# Mutating an antibody against a molybdopterin synthase subunit

The target is the bacterial molybdopterin synthase sulfur carrier subunit.

Target sequence: MRIHIKYLVNIRELTGKKQEYVDFPNSSTLKDFADWLQEQYALVLPSRSIMTLLNGKNWNCYPEKIATKVQDGDEIVLFPPISGG

Starting antibody Fv, numbered sequentially along each chain: VH: DVQLQESGPSLVKPSQTLSLTCSVTGDSVTSRPWSWIRKFPGNRLEYMGYVLRSGITRYNPSLKSRISITRDTSKNQYYLDLNSVTTEDTATYYCANLAGSYWGQGTLVTVSA VL: DIVLTQSPATLSVTPGNSVSLSCRASQSVEDNLHWYQQKSHESPRLLIKYASKLESGIPSRFRGRGRGTRFRLSINSVETEDFGMYFCQQRYEDPYTFGGGTKLEIK

Here is the predicted structure of the unmutated complex.
């Protein structure tokens, strides 16, 4: 299955890309995505410095959280926390 | 089929720069993060640093002003330069991908007068 | 730096018996703890990634568990090829660090 990943703001500098499409095995989860992300970019999720949306929703809002399965055509967006001072 | 091979001198004099090459086959040097790791006499492993896919480098603070990791995409190689070596830098040096699934065979570098 | 403390330093075992190796982190590394085997004159070999995920090609007698600060590597029915050094590694925060190792030797 193919997932669209977008990197916003300073995350682009950490990955060197503003977006990419990545193939994952069927039945992959957000945990598998997090592990992949670390292997590619040395970025550790979850992180206080990186927000993660699955299809526009913070992953924490899903019942299974990081164990949430991803589907073909899903979009993951990574960006820094929006300001709090 | 990813393979890594270290090359470089086996003997370096104190105060000189240790320069090693890792040749990568079966993958692009820009397709994943690549690392240098060394093993001292006495079986202590040290993660020296790595280069991200973006080209950003991260170095162990214990080595910070002495270490440089660079890449050459046309040769599909990445490099370690360690400045101002002492006998305490005598170790077996490994190249590896960041995740640790592929390792070179290692090269012993002795620092001796 | 996150310090990883491995125990015991040496573990003697008769082939066919099972063993468990310990790795303790000075602070939580969540599941970002990985296990390597290194035999004499060989490169490290990744066994377990992310505390409990078996690396492709590694025999199922190897099993990892743990989260946070306490981790174990189990080897069911040790075989003669299993003797050597075992290292844990954290990749939770820079600089990445290794444990001091456990030597698994024949009893």
């Amino acid at each position: 299955m193919r997932i669209h990943i977008k990197y916003l703001v300073n995350i682009r500098e950490l990955t060197g890309k503003k977006q990419e499409y990545v193939d994952f095995p069927n039945s992959s989860t957000l945990k598998d995505f997090a592990d992949w992300l670390q292997e590619q970019y040395a970025l550790v999720l979850p992180s206080r410095s990186i927000m993660t949306l699955l299809n526009g929703k913070n992953w924490n809002c899903y019942p299974e959280k990081i164990a949430t399965k991803v589907q073909d055509g899903d979009e993951i967006v990574l960006f820094p926390p929006i300001s709090g001072g | 089929d990813v393979q890594l091979q270290e090359s470089g001198p086996s003997l370096v004099k104190p105060s000189q720069t240790l320069s090693l090459t890792c040749s990568v086959t079966g993958d692009s040097v820009t397709s994943r993060p690549w690392s240098w790791i060394r093993k001292f006499p006495g079986n202590r492993l040290e993660y020296m640093g790595y280069v991200l896919r973006s080209g950003i480098t991260r170095y162990n603070p214990s080595l910070k002003s002495r270490i440089s990791i660079t890449r050459d995409t046309s040769k599909n190689q990445y490099y370690l330069d360690l400045n101002s070596v002492t006998t305490e830098d005598t170790a077996t040096y490994y190249c590896a991908n960041l995740a640790g699934s592929y390792w070179g065979q290692g090269t012993l570098v002795t620092v001796s007068a | 730096d996150i310090v990883l403390t491995q125990s015991p330093a040496t573990l003697s075992v008769t082939p066919g018996n099972s063993v468990s190796l310990s790795c303790r982190a000075s602070q939580s590394v969540e599941d970002n703890l990985h296990w390597y085997q290194q035999k004499s004159h060989e490169s490290p070999r990744l066994l377990i990634k992310y505390a409990s995920k078996l690396e492709s090609g590694i025999p199922s007698r190897f099993r990892g568990r743990g989260r946070g600060t306490r981790f174990r590597l189990s080897i069911n029915s040790v075989e003669t090829e299993d003797f050597g050094m075992y290292f844990c590694q954290q990749r939770y925060e820079d600089p990445y660090t290794f444990g001091g190792g456990t030597k698994l030797e024949i009893k």

All structures and binding effects described here come from computation, not from measurement.

## Light-chain R91H

Predicted binding is weaker with light-chain R91H. In the parent sequence, this CDR-L3 arginine lies against target Q38 and hydrogen bonds to it through the backbone. The mutant cannot be placed on the target with confidence, so its contacts are unknown. A short, rigid histidine may be unable to follow Q38 as arginine does. R91 stays.

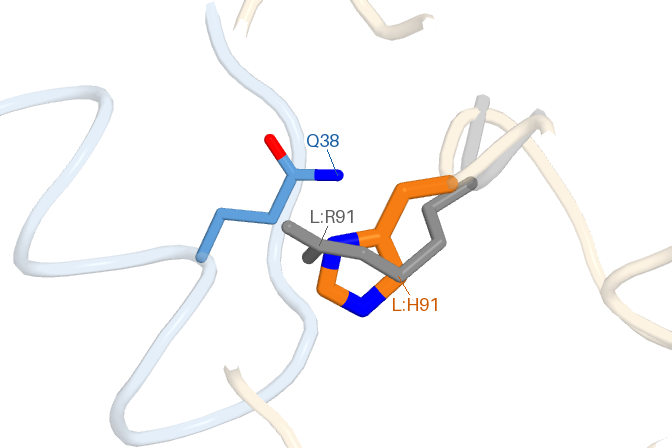
Light-chain R91H near target Q38, with the old side chain gray, the new one orange and the target's residues blue. Throughout, dashed lines are the polar contacts of just the one model drawn; the text goes by what most predictions agree on, which may be fewer bonds.

## Heavy-chain P33A

The calculation favors heavy-chain P33A. Proline in CDR-H1 rests against target E39 and Q40, whereas alanine only grazes them. Heavy-chain L52 now meets target A42, and heavy-chain S54 touches target T15 and hydrogen bonds to the backbone of target L14. Hydrogen bonds are lost from heavy-chain R53 to target Q40 and from light-chain N32 to target Q38.

Since alanine itself contributes little, removing the proline ring may help by letting neighboring CDR-H2 settle differently. This mutant becomes the parent sequence.

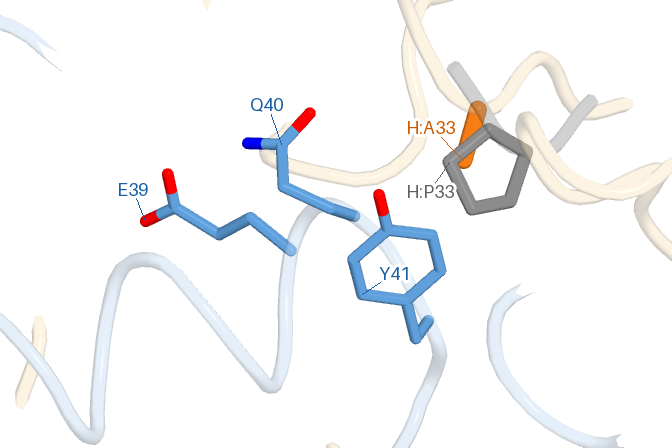
Heavy-chain P33A with target E39, Q40 and Y41.

## Heavy-chain R53N

Heavy-chain R53N leaves computed binding about level. The CDR-H2 arginine forms a salt bridge with target E20, contacts target Q40 and Y41, and hydrogen bonds to Y41, but it also brings positive charge close to target K17. Asparagine keeps only the packing against Y41. The new contacts of heavy-chain L52 and S54 disappear, while light-chain N32 regains its hydrogen bond to target Q38.

Relief from repulsion may help offset the losses, and the parent sequence is unchanged.

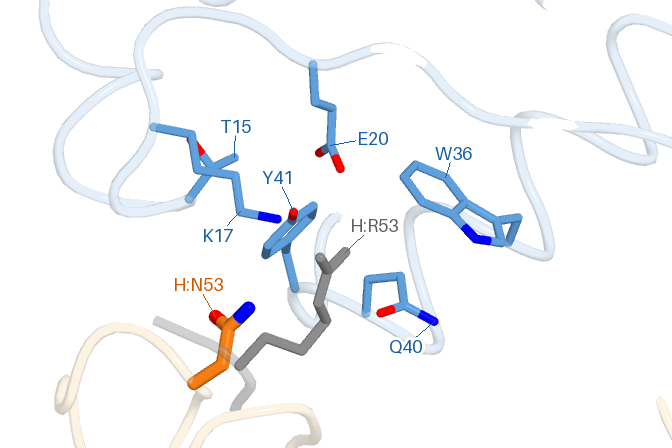
Heavy-chain R53N among target T15, K17, E20, W36, Q40 and Y41.

## Light-chain Y50H

With light-chain Y50H, the modelled interaction gets much stronger. The CDR-L2 tyrosine lies over target D35 and E39, hydrogen bonding to E39 and to the backbone of D35. Histidine retains the packing and hydrogen bonds to the acidic residues themselves. Light-chain K49, in the framework, also gains a salt bridge with target E39.

The compact, polar ring probably suits this acidic helix better, enough to outweigh some costs. Light-chain D31 now sits near the like-charged target D35, heavy-chain L52 leaves target A42, and heavy-chain R53 loses target E20 and Q40. The mutation is carried forward.

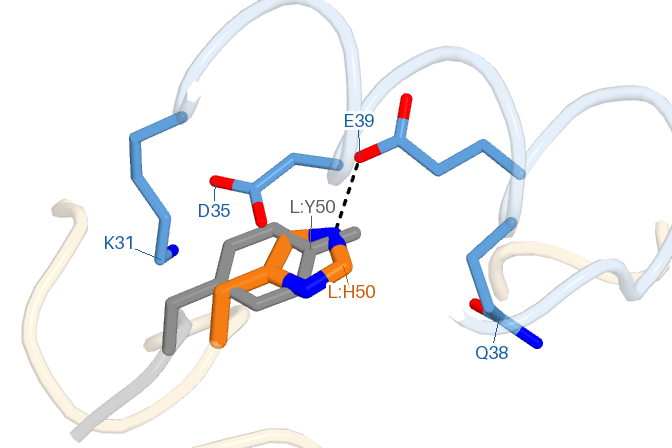
Light-chain Y50H beside target K31, D35, Q38 and E39.

## Heavy-chain S54Y

Computed binding goes down sharply with heavy-chain S54Y. The CDR-H2 serine skims target E13, L14, T15 and G16, where a helix gives way to a loop. No reliable arrangement emerges for the mutant complex, so the cause is uncertain, but there may be no room for an aromatic ring so near the target's backbone. Serine is retained.

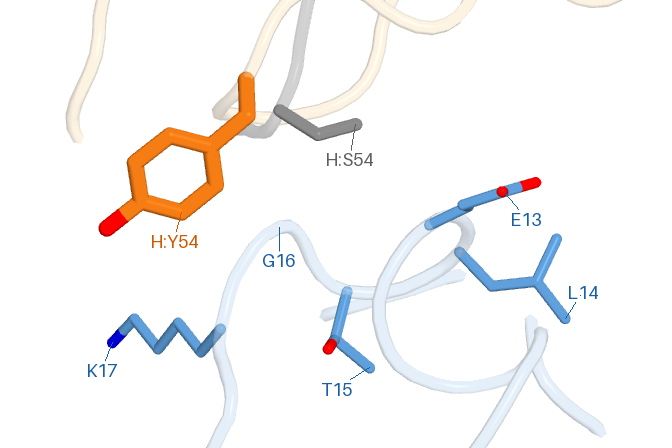
Heavy-chain S54Y alongside target E13, L14, T15, G16 and K17.

## Light-chain K53R

Light-chain K53R is predicted to be harmful. The CDR-L2 lysine forms salt bridges with target D32 and D35. Arginine lies against D35 and pairs with it, but no longer engages D32. The charge is the same, so geometry is the likely explanation: lysine's small amino group may fit between the aspartates better than a broad guanidinium group. The parent sequence keeps K53.

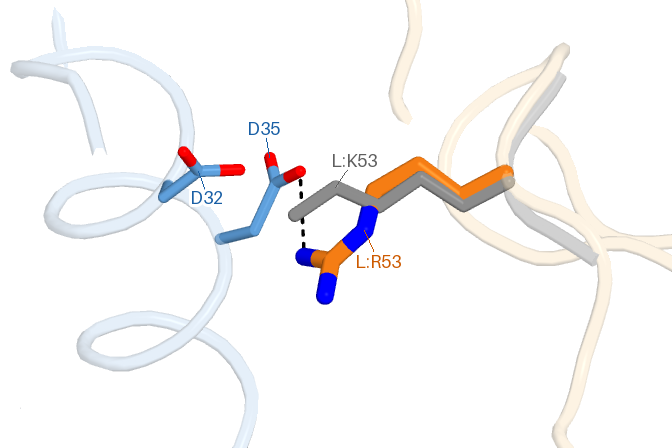
Light-chain K53R with target D32 and D35.

## Heavy-chain R53Q

Predicted binding is stronger with heavy-chain R53Q. In the current parent sequence, arginine lacks its salt bridge to target E20 but still sits near target K17, while contacting and hydrogen bonding to target Y41. Glutamine removes the repulsion, stays against Y41 and shifts its hydrogen bond to the backbone of target Q40.

Asparagine was also neutral yet brought no gain, which suggests that glutamine's extra reach matters, although the two were tested in different parents. Q53 joins the parent sequence.

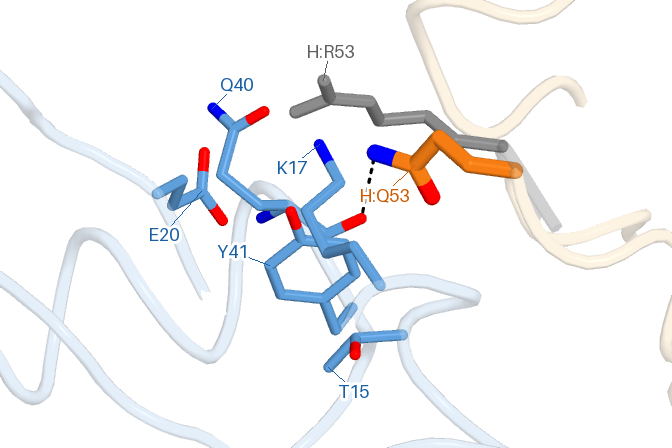
Heavy-chain R53Q with target T15, K17, E20, Q40 and Y41.

## Heavy-chain L52S

Heavy-chain L52S is strongly disfavored by the calculation. The CDR-H2 leucine nestles against target L14 and Y41, while serine makes no lasting contact. Hydrogen bonds also vanish from heavy-chain Q53 to the target Q40 backbone and from light-chain Y96 to target Q38. Leucine appears to be a hydrophobic anchor that helps hold other contacts in place, and it stays.

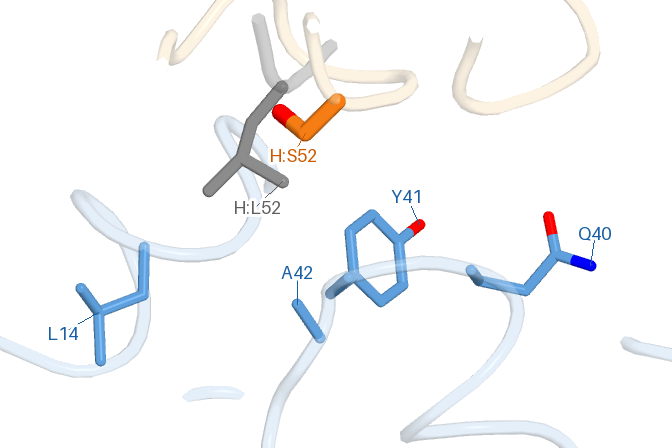
Heavy-chain L52S near target L14, Q40, Y41 and A42.

## Light-chain E30V

The modelled interaction hardly changes with light-chain E30V. The CDR-L1 glutamate only brushes target P46, and valine has no persistent partner. This position seems too peripheral for the switch from charged to hydrophobic to matter. The mutation is not kept.

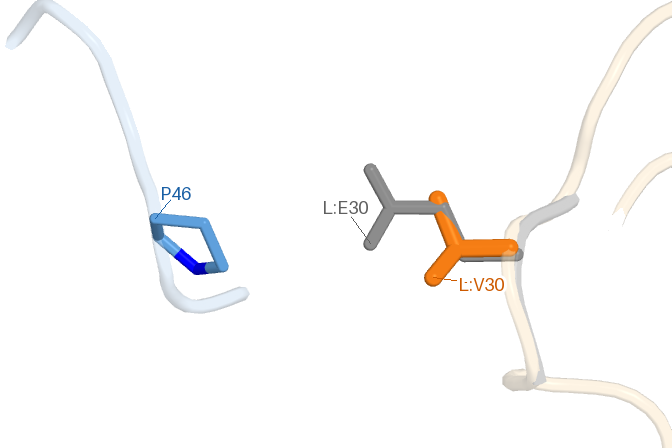
Light-chain E30V and target P46.

## Heavy-chain Y50T

Heavy-chain Y50T makes predicted binding weaker. This CDR-H2 tyrosine covers target A42, which the shorter threonine does not reliably reach. Packing is also lost between heavy-chain L52 and target Y41, and target E39 loses its packing with heavy-chain L98 and light-chain H50. The ring probably fills space that steadies the surrounding interface, so the parent sequence stands.

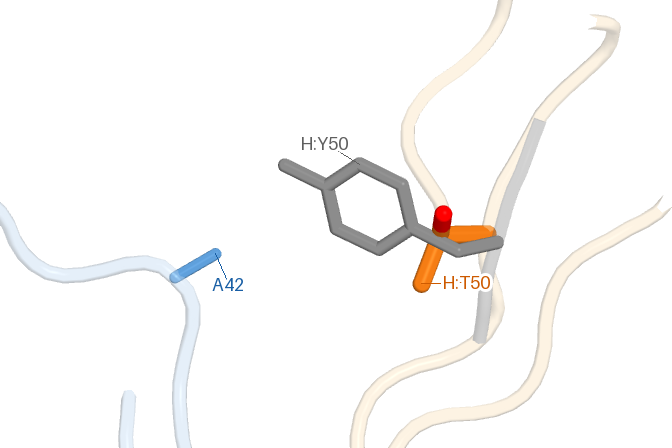
Heavy-chain Y50T beside target A42.

## Heavy-chain Y50F

Heavy-chain Y50F is predicted to be harmless, with no clear gain. Phenylalanine covers target A42 as tyrosine does, and light-chain N32 picks up a contact with target Q38. Together with the threonine mutant, this suggests that the ring matters and the hydroxyl is dispensable. Tyrosine remains in the parent sequence.

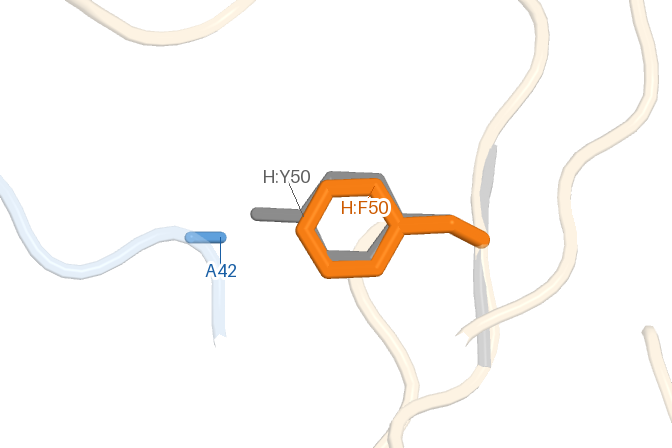
Heavy-chain Y50F beside target A42.

## Light-chain D31N

Computed binding stays much the same with light-chain D31N. The CDR-L1 aspartate forms a salt bridge with target K31 but lies near the negative target D35. Asparagine gives up the attraction and the repulsion together, and hydrogen bonds to D35 instead. These effects plausibly cancel, and D31 is retained.

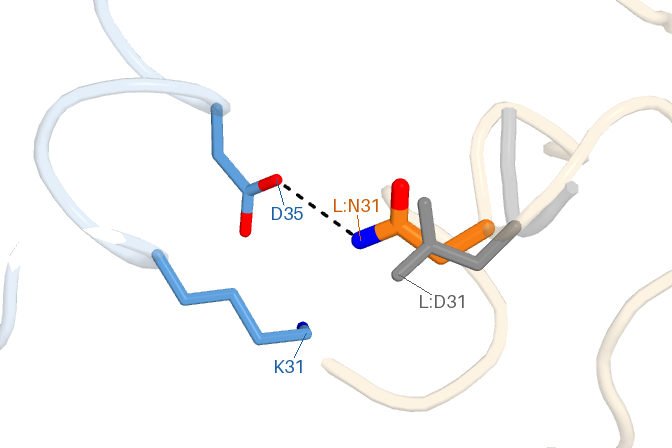
Light-chain D31N with target K31 and D35.

## Heavy-chain L52E

The modelled interaction gets far weaker with heavy-chain L52E. Glutamate scarcely reaches target L14 and Y41, where leucine sits snugly. Target L14 also loses its backbone hydrogen bond with heavy-chain S54 and its contact with heavy-chain I56. Light-chain H50 loses packing with target E39, though light-chain N32 gains some with target Q38.

Glutamate is much larger than serine yet also fares badly, so the site seems to need hydrophobic character, not just bulk. Leucine stays.

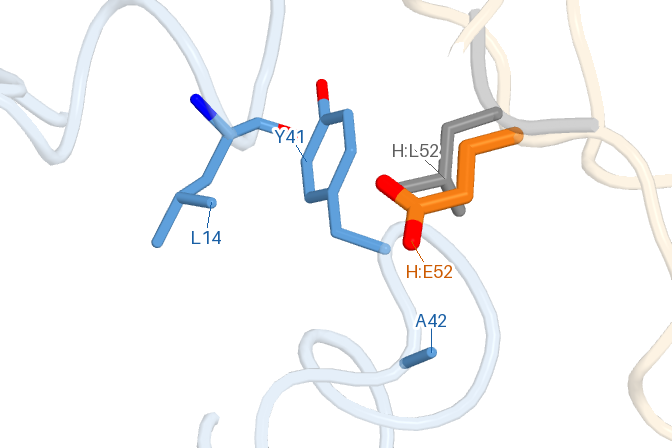
Heavy-chain L52E near target L14, Y41 and A42.

## Light-chain D31W

The calculation is largely indifferent to light-chain D31W. Tryptophan replaces aspartate's salt bridge to target K31, and its repulsion from target D35, with packing against target K31 and I66. Heavy-chain L98 gains a contact with target Q38, but light-chain K53 now lies near the like-charged target K31. As with asparagine, gains and losses appear to balance, and the parent sequence is unchanged.

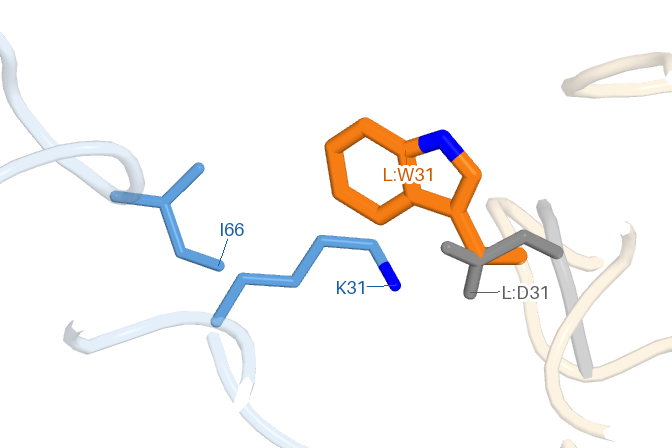
Light-chain D31W with target K31 and I66.

## Light-chain H50N

Computed binding goes down with light-chain H50N. Histidine lies against target D35 and E39 and hydrogen bonds to them, whereas asparagine merely touches D35. Being polar and smaller than tyrosine is apparently not enough: the imidazole ring seems to have the right span for these acids. H50 is kept.

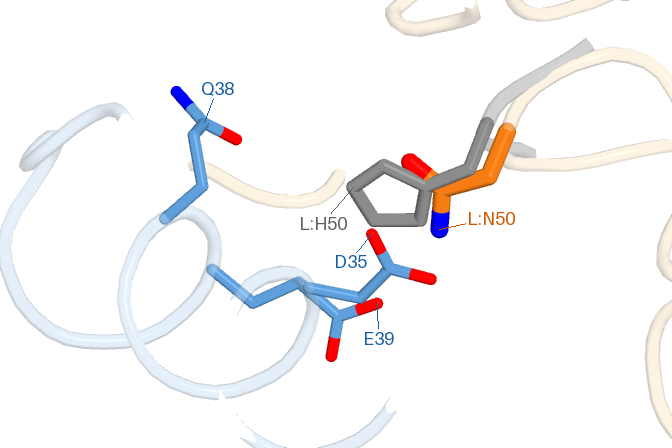
Light-chain H50N beside target D35, Q38 and E39.

## The final design

The best design combines heavy-chain P33A and R53Q with light-chain Y50H. Its predicted binding is far stronger than that of the starting antibody, and its interface is modelled with confidence.

Final sequence: VH: DVQLQESGPSLVKPSQTLSLTCSVTGDSVTSRAWSWIRKFPGNRLEYMGYVLQSGITRYNPSLKSRISITRDTSKNQYYLDLNSVTTEDTATYYCANLAGSYWGQGTLVTVSA VL: DIVLTQSPATLSVTPGNSVSLSCRASQSVEDNLHWYQQKSHESPRLLIKHASKLESGIPSRFRGRGRGTRFRLSINSVETEDFGMYFCQQRYEDPYTFGGGTKLEIK

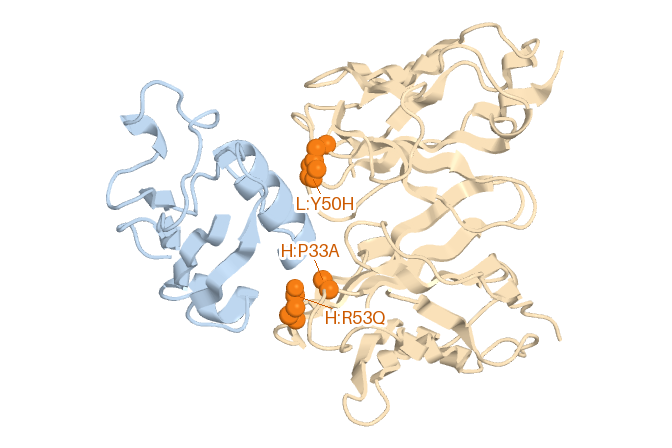
The whole final complex, with the target pale blue, the antibody pale orange and the side chains that differ from the start as orange spheres.

## What the predictions favor against this target

At the acidic helix carrying target D32, D35 and E39, the predictions favor well-fitted positive and hydrogen-bonding groups. Histidine is preferred to tyrosine or asparagine at light-chain 50, and lysine to arginine at light-chain 53, with light-chain K49 adding a salt bridge. Target Q38 is held by light-chain R91 and Y96, and histidine is a poor substitute for that arginine.

At target L14, Y41 and A42, the predictions favor hydrophobic packing from leucine at heavy-chain 52 and an aromatic ring at heavy-chain 50. Around these, they favor alanine over proline at heavy-chain 33, a neutral glutamine reaching the target Q40 backbone from heavy-chain 53, and a small serine at heavy-chain 54.

Light-chain 30 and 31 tolerate the mutations tried but gain nothing from them. The main things to avoid are polar or charged replacements for heavy-chain L52, loss of the ring at heavy-chain 50, and a bulky residue at heavy-chain 54.